Client: The site on my target, a cupin domain-containing protein from Longimicrobium sp., features a loop arginine that meets the binder's aspartates. The binder is a nanobody, numbered sequentially along its chain.

Target: MRYVILGCAGVLAAAVACTRATPPVPAPAGGGTILAADQGELYYLGRRQSPTRIKVDPKVAGSRHLFMLTEVLPPGTGVPVHRHTHDEEILFIHAGTVTVTLGDRQTEARAGATVFIPPNTWIGVQNTGSEPATFLAIFADPSTGDYFRGIGRAPGDPRPPPTDEEFAALNRRHHMVYR

Starting nanobody: QVQLQESGGGLVQAGGSLRLSCAASGGSISNKALAWFRQAPGKAREFAAGIIPTGKYTDYEDSVKGRFTISRDNAKNTMYLQMNSLKPEDTAVYYCAAPDNAIFGNIKDPDDYKYWGKGTQVTVSS

Predicted complex (target, then binder):
Amino acid sequence: MRYVILGCAGVLAAAVACTRATPPVPAPAGGGTILAADQGELYYLGRRQSPTRIKVDPKVAGSRHLFMLTEVLPPGTGVPVHRHTHDEEILFIHAGTVTVTLGDRQTEARAGATVFIPPNTWIGVQNTGSEPATFLAIFADPSTGDYFRGIGRAPGDPRPPPTDEEFAALNRRHHMVYR
Amino acid sequence: QVQLQESGGGLVQAGGSLRLSCAASGGSISNKALAWFRQAPGKAREFAAGIIPTGKYTDYEDSVKGRFTISRDNAKNTMYLQMNSLKPEDTAVYYCAAPDNAIFGNIKDPDDYKYWGKGTQVTVSS
């Protein structure tokens, strides 16, 4: 959802030339996108109810080759251990302290930490700190956004959470395997 | 297999205090998130308090915040619930719960927990 407000500069001599805000202007095709921290598609994910924002994919930014999201993990929540059978993933810890499961290893990661996840590699992220943790995830498959749209619920969405059968179907479609 | 045993329940007057213990055997709970749930007569089991493995974060159901304190002693393989300023509506069977492994998704969610104690009755009279 794009939002553009055109304001009026208050000058004594130009008061009658004031224009009200205009409707949002579509972004130019192929010109790139700049999003503020609170822009992008917001979803709450599954049982952990973590706020997750799609920042880059075909629908949000016109991306052809990349997907990016940001996620806030409340204390006492975590991303279950899973693997992507075909895709590479980068996690970057923006804030807080998490415990990362990578393969059979578990490592504490603080802000600035980067995790590279090869295909078919177990990955999980748990907030083991006392404050919210924030990370971003980058995937090479731009269609990954449809997975998160399927499992997540936007604010005000009346749909119930996915059933176990719906979750399993989404996992098969998007090549996700949970431990 | 982890086995959990609660103790410390009983009858107490409103405004009083109790301390519940949850002793684990058959396996370590030191790397696990732990929780207390409670079930009042005729009601669903509900989350009361939870603690992550490191102890750095605790969470509480709104009606017990400021009155209940969860803690853990990993060396003793034991979890505690200190209950102060008890009210008649705190009357319930209290259960301790532990997961199968060290990985947690949401410590407030009963589906995160595999092992449960048999429960200890807490009765608060007015």

Consultant: That is the target's Arg47, and the site continues across the stretches around Gly76 and Thr128. All structures and outcomes here are computed predictions, untested by experiment. Each mutant is compared with the parent sequence, meaning the best design so far.

Client: The binder's Ile107, in CDR3, rests against target Gly76 and shares a backbone hydrogen bond with it. What happens to binding in the I107S mutant?

Consultant: It is predicted to fall sharply, and no reliable pose emerges. Serine keeps the backbone groups but probably offers too little nonpolar surface to cover the glycine.

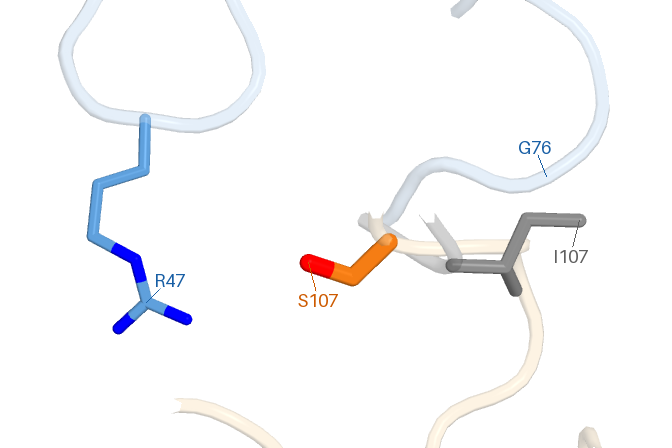
I107S overlaid on the parent's pose near target Arg47 and Gly76, with the old side chain gray, the new one orange and target residues blue. Throughout, dashed lines are the polar contacts of just the one model drawn; the description keeps to bonds found in a majority of the models.

Client: The binder's Asp109, in CDR3, forms a salt bridge with target Arg47. Does D109N weaken or strengthen the association?

Consultant: It weakens it greatly in the prediction, leaving the placement uncertain. Asparagine has a similar shape without the charge, which suggests the ion pair matters.

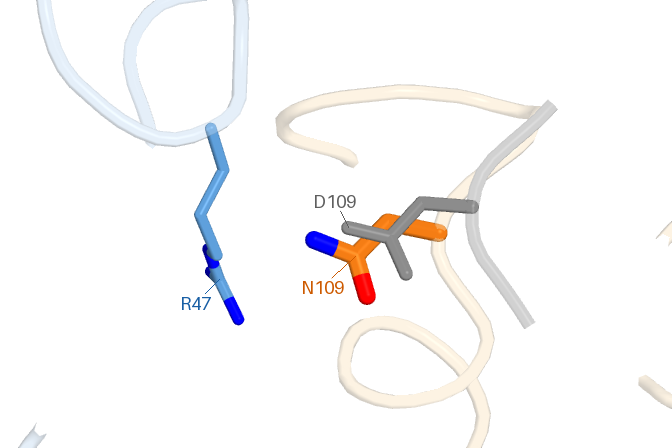
D109N beside target Arg47.

Client: In the binder's CDR3, Ala102 has no consistent contact, while Asp112 pairs with target Arg47. Tell me if A102S/D112L compromises binding.

Consultant: Yes, predicted binding suffers badly, with no dependable complex. Leucine cannot make a salt bridge, but either replacement could be responsible.

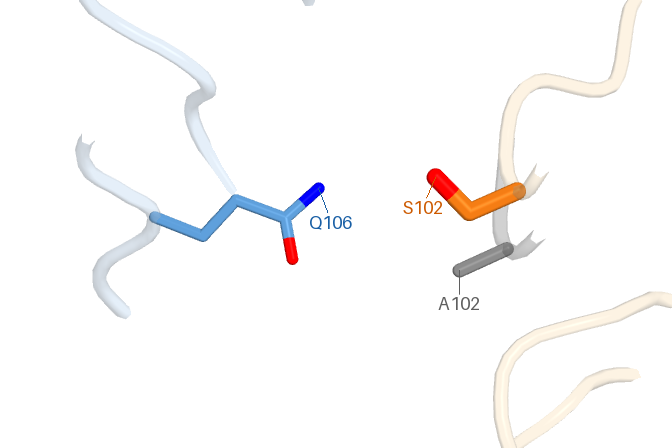
A102S near target Gln106.

Client: The binder's Ile103, in CDR3, lies against target Val81 and Gln126. What happens with I103F/D112S, which also replaces that Arg47 partner?

Consultant: Binding likely drops a long way, and the docking is unresolved. Phenylalanine may crowd the target strand, though its effect cannot be separated from the serine's.

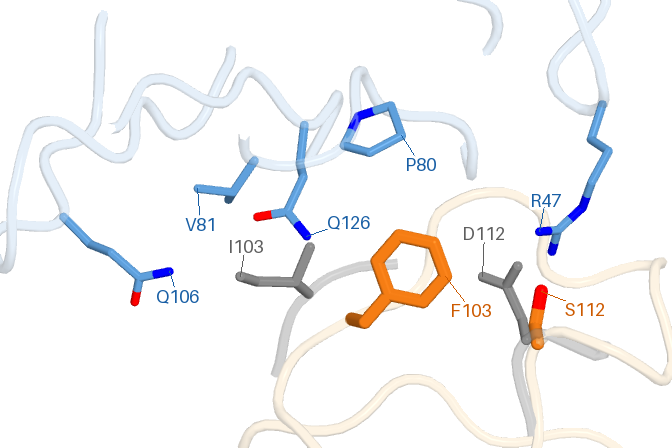
I103F/D112S overlaid on the parent's pose near target Arg47, Pro80, Val81, Gln106 and Gln126.

Client: The binder's Thr54, in CDR2, grazes target Thr128, and its Ile107 covers target Gly76. Does T54N/I107S weaken or strengthen the association?

Consultant: It is expected to weaken it severely, without a credible pose. I107S does that alone, so we learn little about the asparagine.

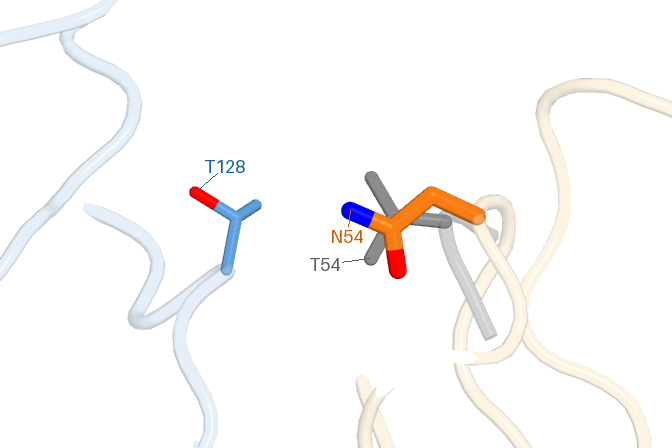
T54N overlaid on the parent's pose beside target Thr128.

Client: In the binder's CDR3, Phe104 contacts target Gly76, Thr77, Gln126 and Thr128, and Gly105 hydrogen-bonds to target Gly78, backbone to backbone. Tell me if F104G/G105D compromises binding.

Consultant: Yes, heavily, according to the prediction, which finds no trustworthy arrangement. Removing a ring that spans neighboring strands is a plausible cause, but the aspartate's part is unknown.

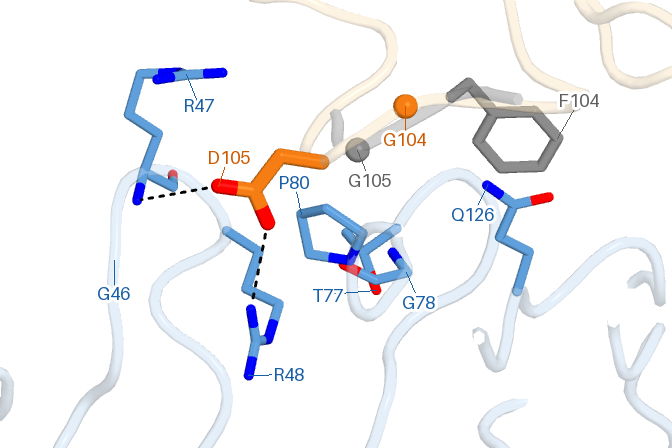
F104G/G105D near target Gly46, Arg47, Arg48, Thr77, Gly78, Pro80 and Gln126.

Client: Back to the binder's Ile107, over target Gly76. What happens to binding with I107L?

Consultant: It likely goes down steeply, and the pose becomes doubtful. Leucine is comparably hydrophobic, so isoleucine's branching next to the backbone may matter for fit or loop shape.

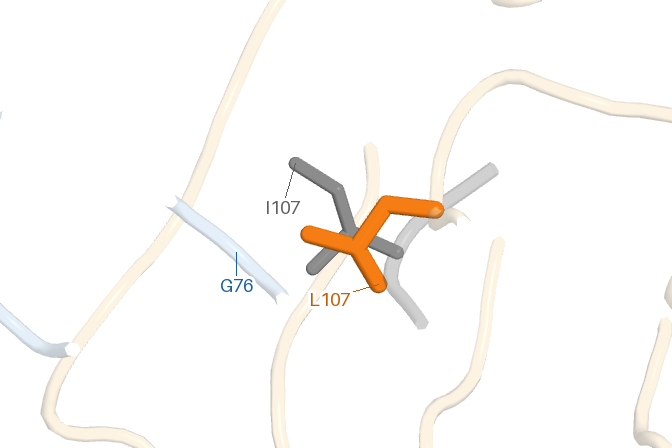
I107L beside target Gly76.

Client: Does A102Y, at the binder's alanine with no regular target contact, weaken or strengthen the association?

Consultant: Modelled binding is much weaker, with no convincing complex. Lost contacts cannot explain it; perhaps the large ring disturbs CDR3.

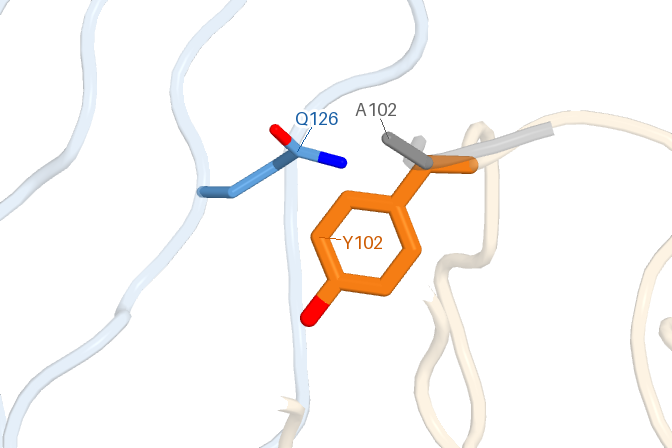
A102Y overlaid on the parent's pose near target Gln126.

Client: The binder's Thr54 skims target Thr128, and its Asp111, in CDR3, only brushes target Arg47. Tell me if T54K/D111E compromises binding.

Consultant: Yes, the predicted loss is large and the placement unreliable. Both side chains get longer, but such faint contacts do not reveal a cause.

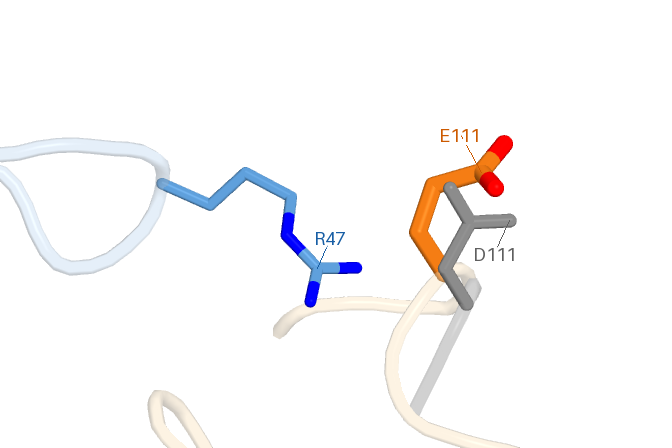
D111E beside target Arg47.

Client: What happens with F104R, replacing the binder's ring against target Gly76, Thr77, Gln126 and Thr128?

Consultant: Binding likely plunges, and no clear pose remains. A flexible, charged arginine is probably a poor substitute for a flat nonpolar face.

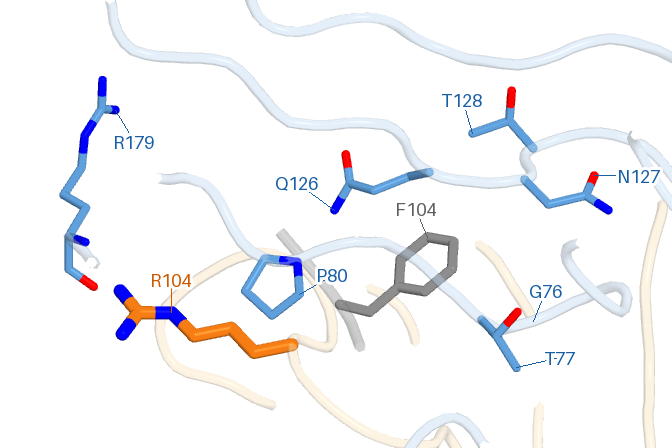
F104R overlaid on the parent's pose near target Gly76, Thr77, Pro80, Gln126, Asn127, Thr128 and Arg179.

Client: Does D109E, at the binder's salt bridge to target Arg47, weaken or strengthen the association?

Consultant: It is predicted to weaken it drastically, leaving the docking in doubt. Taken with D109N, this suggests the position needs both the charge and aspartate's short reach.

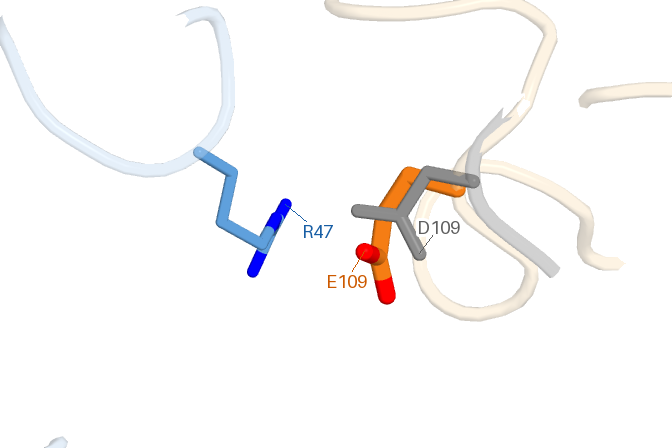
D109E beside target Arg47.

Client: The binder's Lys56, in CDR2, makes glancing contact with target Thr128 and Ser130. Tell me if K56T compromises binding.

Consultant: Yes, computed binding is far poorer, with no secure pose. Those slight contacts do not account for it.

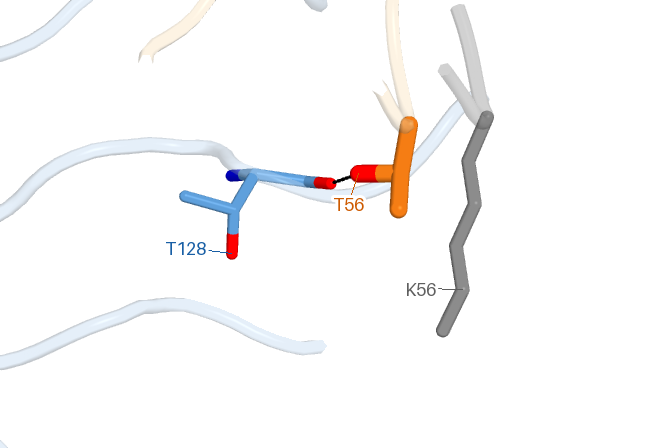
K56T near target Thr128.

Client: The binder's Tyr57, in CDR2, leans on target Pro75, Gly76 and Ser130, and its Ile107 also meets that glycine. What happens with Y57M/I107E?

Consultant: Binding likely falls a great deal, without a believable complex. Both replacements may spoil the packing around target Gly76. Other changes to the isoleucine are damaging alone, so the methionine cannot be judged.

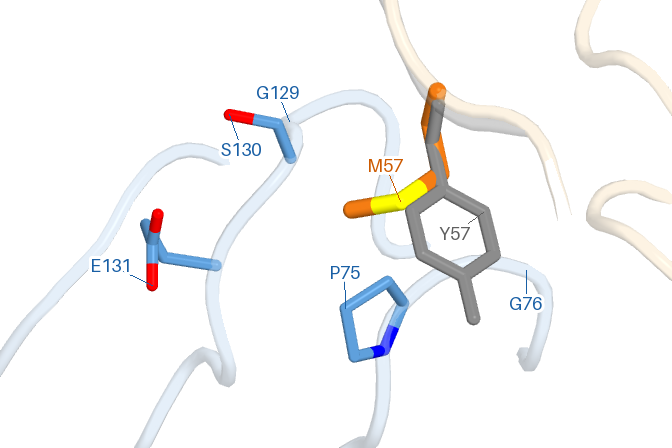
Y57M overlaid on the parent's pose near target Pro75, Gly76, Gly129, Ser130 and Glu131.

Client: The binder's Ile103 touches target Val81 and Gln126, and its Asp112 pairs with target Arg47. Does I103S/D112Q weaken or strengthen the association?

Consultant: It strengthens it greatly in the prediction, and this mutant becomes the parent sequence. The binder's Ser103 sits against target Val81 and hydrogen-bonds to its backbone. The binder's Gln112 has no lasting contact, but its Asp111 now forms a salt bridge with target Arg47, and its Thr54 hydrogen-bonds to the backbone of target Thr128. The binder's Tyr57 loses its packing with target Ser130, and its Phe104 with target Thr128.

A small hydroxyl may suit the exposed backbone and let the loop resettle, though neither replacement can be credited alone. The binder's Asp112 is evidently dispensable in this setting, so losing its charge need not explain the earlier double mutants.

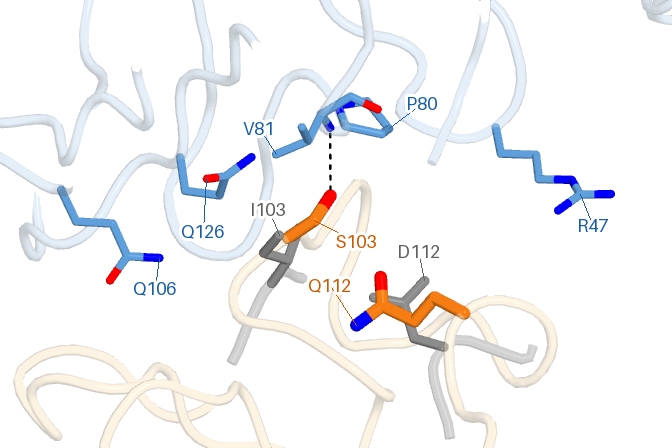
I103S/D112Q near target Arg47, Pro80, Val81, Gln106 and Gln126.

Client: The binder's Gly105 has that backbone hydrogen bond to target Gly78. Tell me if G105E compromises binding in the new parent sequence.

Consultant: It doesn't; predicted binding is plainly stronger, and the replacement is kept. Glutamate retains that bond and forms a salt bridge with target Arg48. It also hydrogen-bonds to the backbone of target Arg47 and Arg48 and nestles against both and Pro80. The binder's Phe104 gives up a backbone hydrogen bond to target Gln126.

The long acidic side chain probably fills unused space beside the positive loop. The earlier G105D came with F104G in a different parent sequence, so it does not show that aspartate is too short.

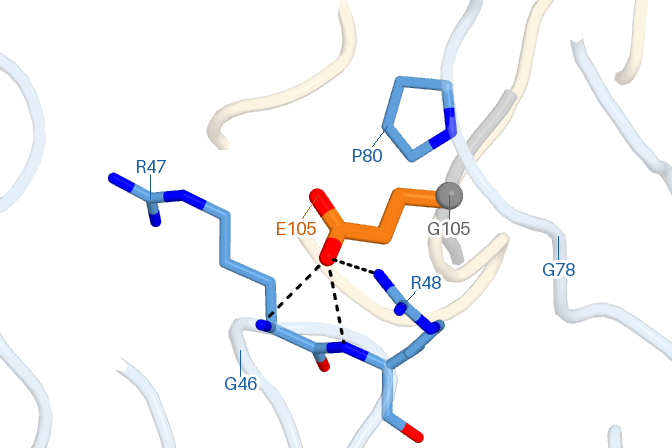
G105E near target Gly46, Arg47, Arg48, Gly78 and Pro80.

Client: Which design comes out best?

Consultant: The one carrying I103S/G105E/D112Q, which is predicted to bind far better than the start, with a confidently modelled interface.

Final nanobody: QVQLQESGGGLVQAGGSLRLSCAASGGSISNKALAWFRQAPGKAREFAAGIIPTGKYTDYEDSVKGRFTISRDNAKNTMYLQMNSLKPEDTAVYYCAAPDNASFENIKDPDQYKYWGKGTQVTVSS

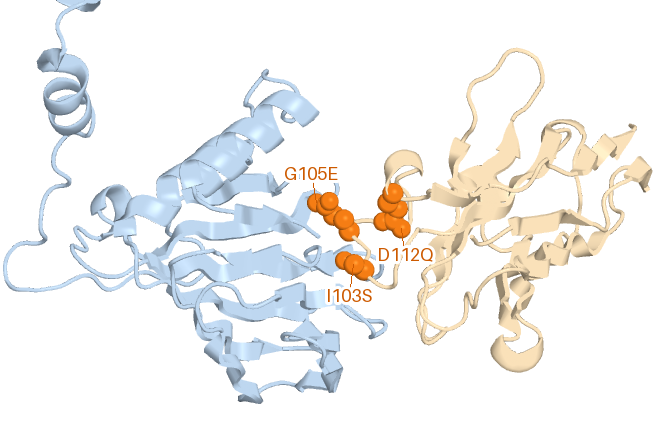
The final complex, with the target pale blue, the binder pale orange and side chains that differ from the start as orange spheres.

Client: So what does this target want from a binder?

Consultant: The predictions favor acidic side chains facing the target's arginines: the binder's Glu105 at Arg48, and its Asp109 and Asp111 at Arg47. They favor aromatic and branched nonpolar cover around target Gly76 from the binder's Phe104 and Ile107, with its Tyr57 alongside and its Ile52 on target Thr128.

Hydrogen bonds to the target's backbone complete the modelled interface. The binder's Ile107 reaches Gly76, its Glu105 Gly78, its Asn106 Arg47 and its Thr54 Thr128. Its small polar Ser103 reaches Val81, and is favored together with Gln112.

In the binder, the predictions argue against neutralizing or lengthening Asp109, removing the Phe104 ring, swapping Ile107 even for leucine, or putting a bulky ring at Ala102. Lys56 is also best left alone, despite how little of the target it touches.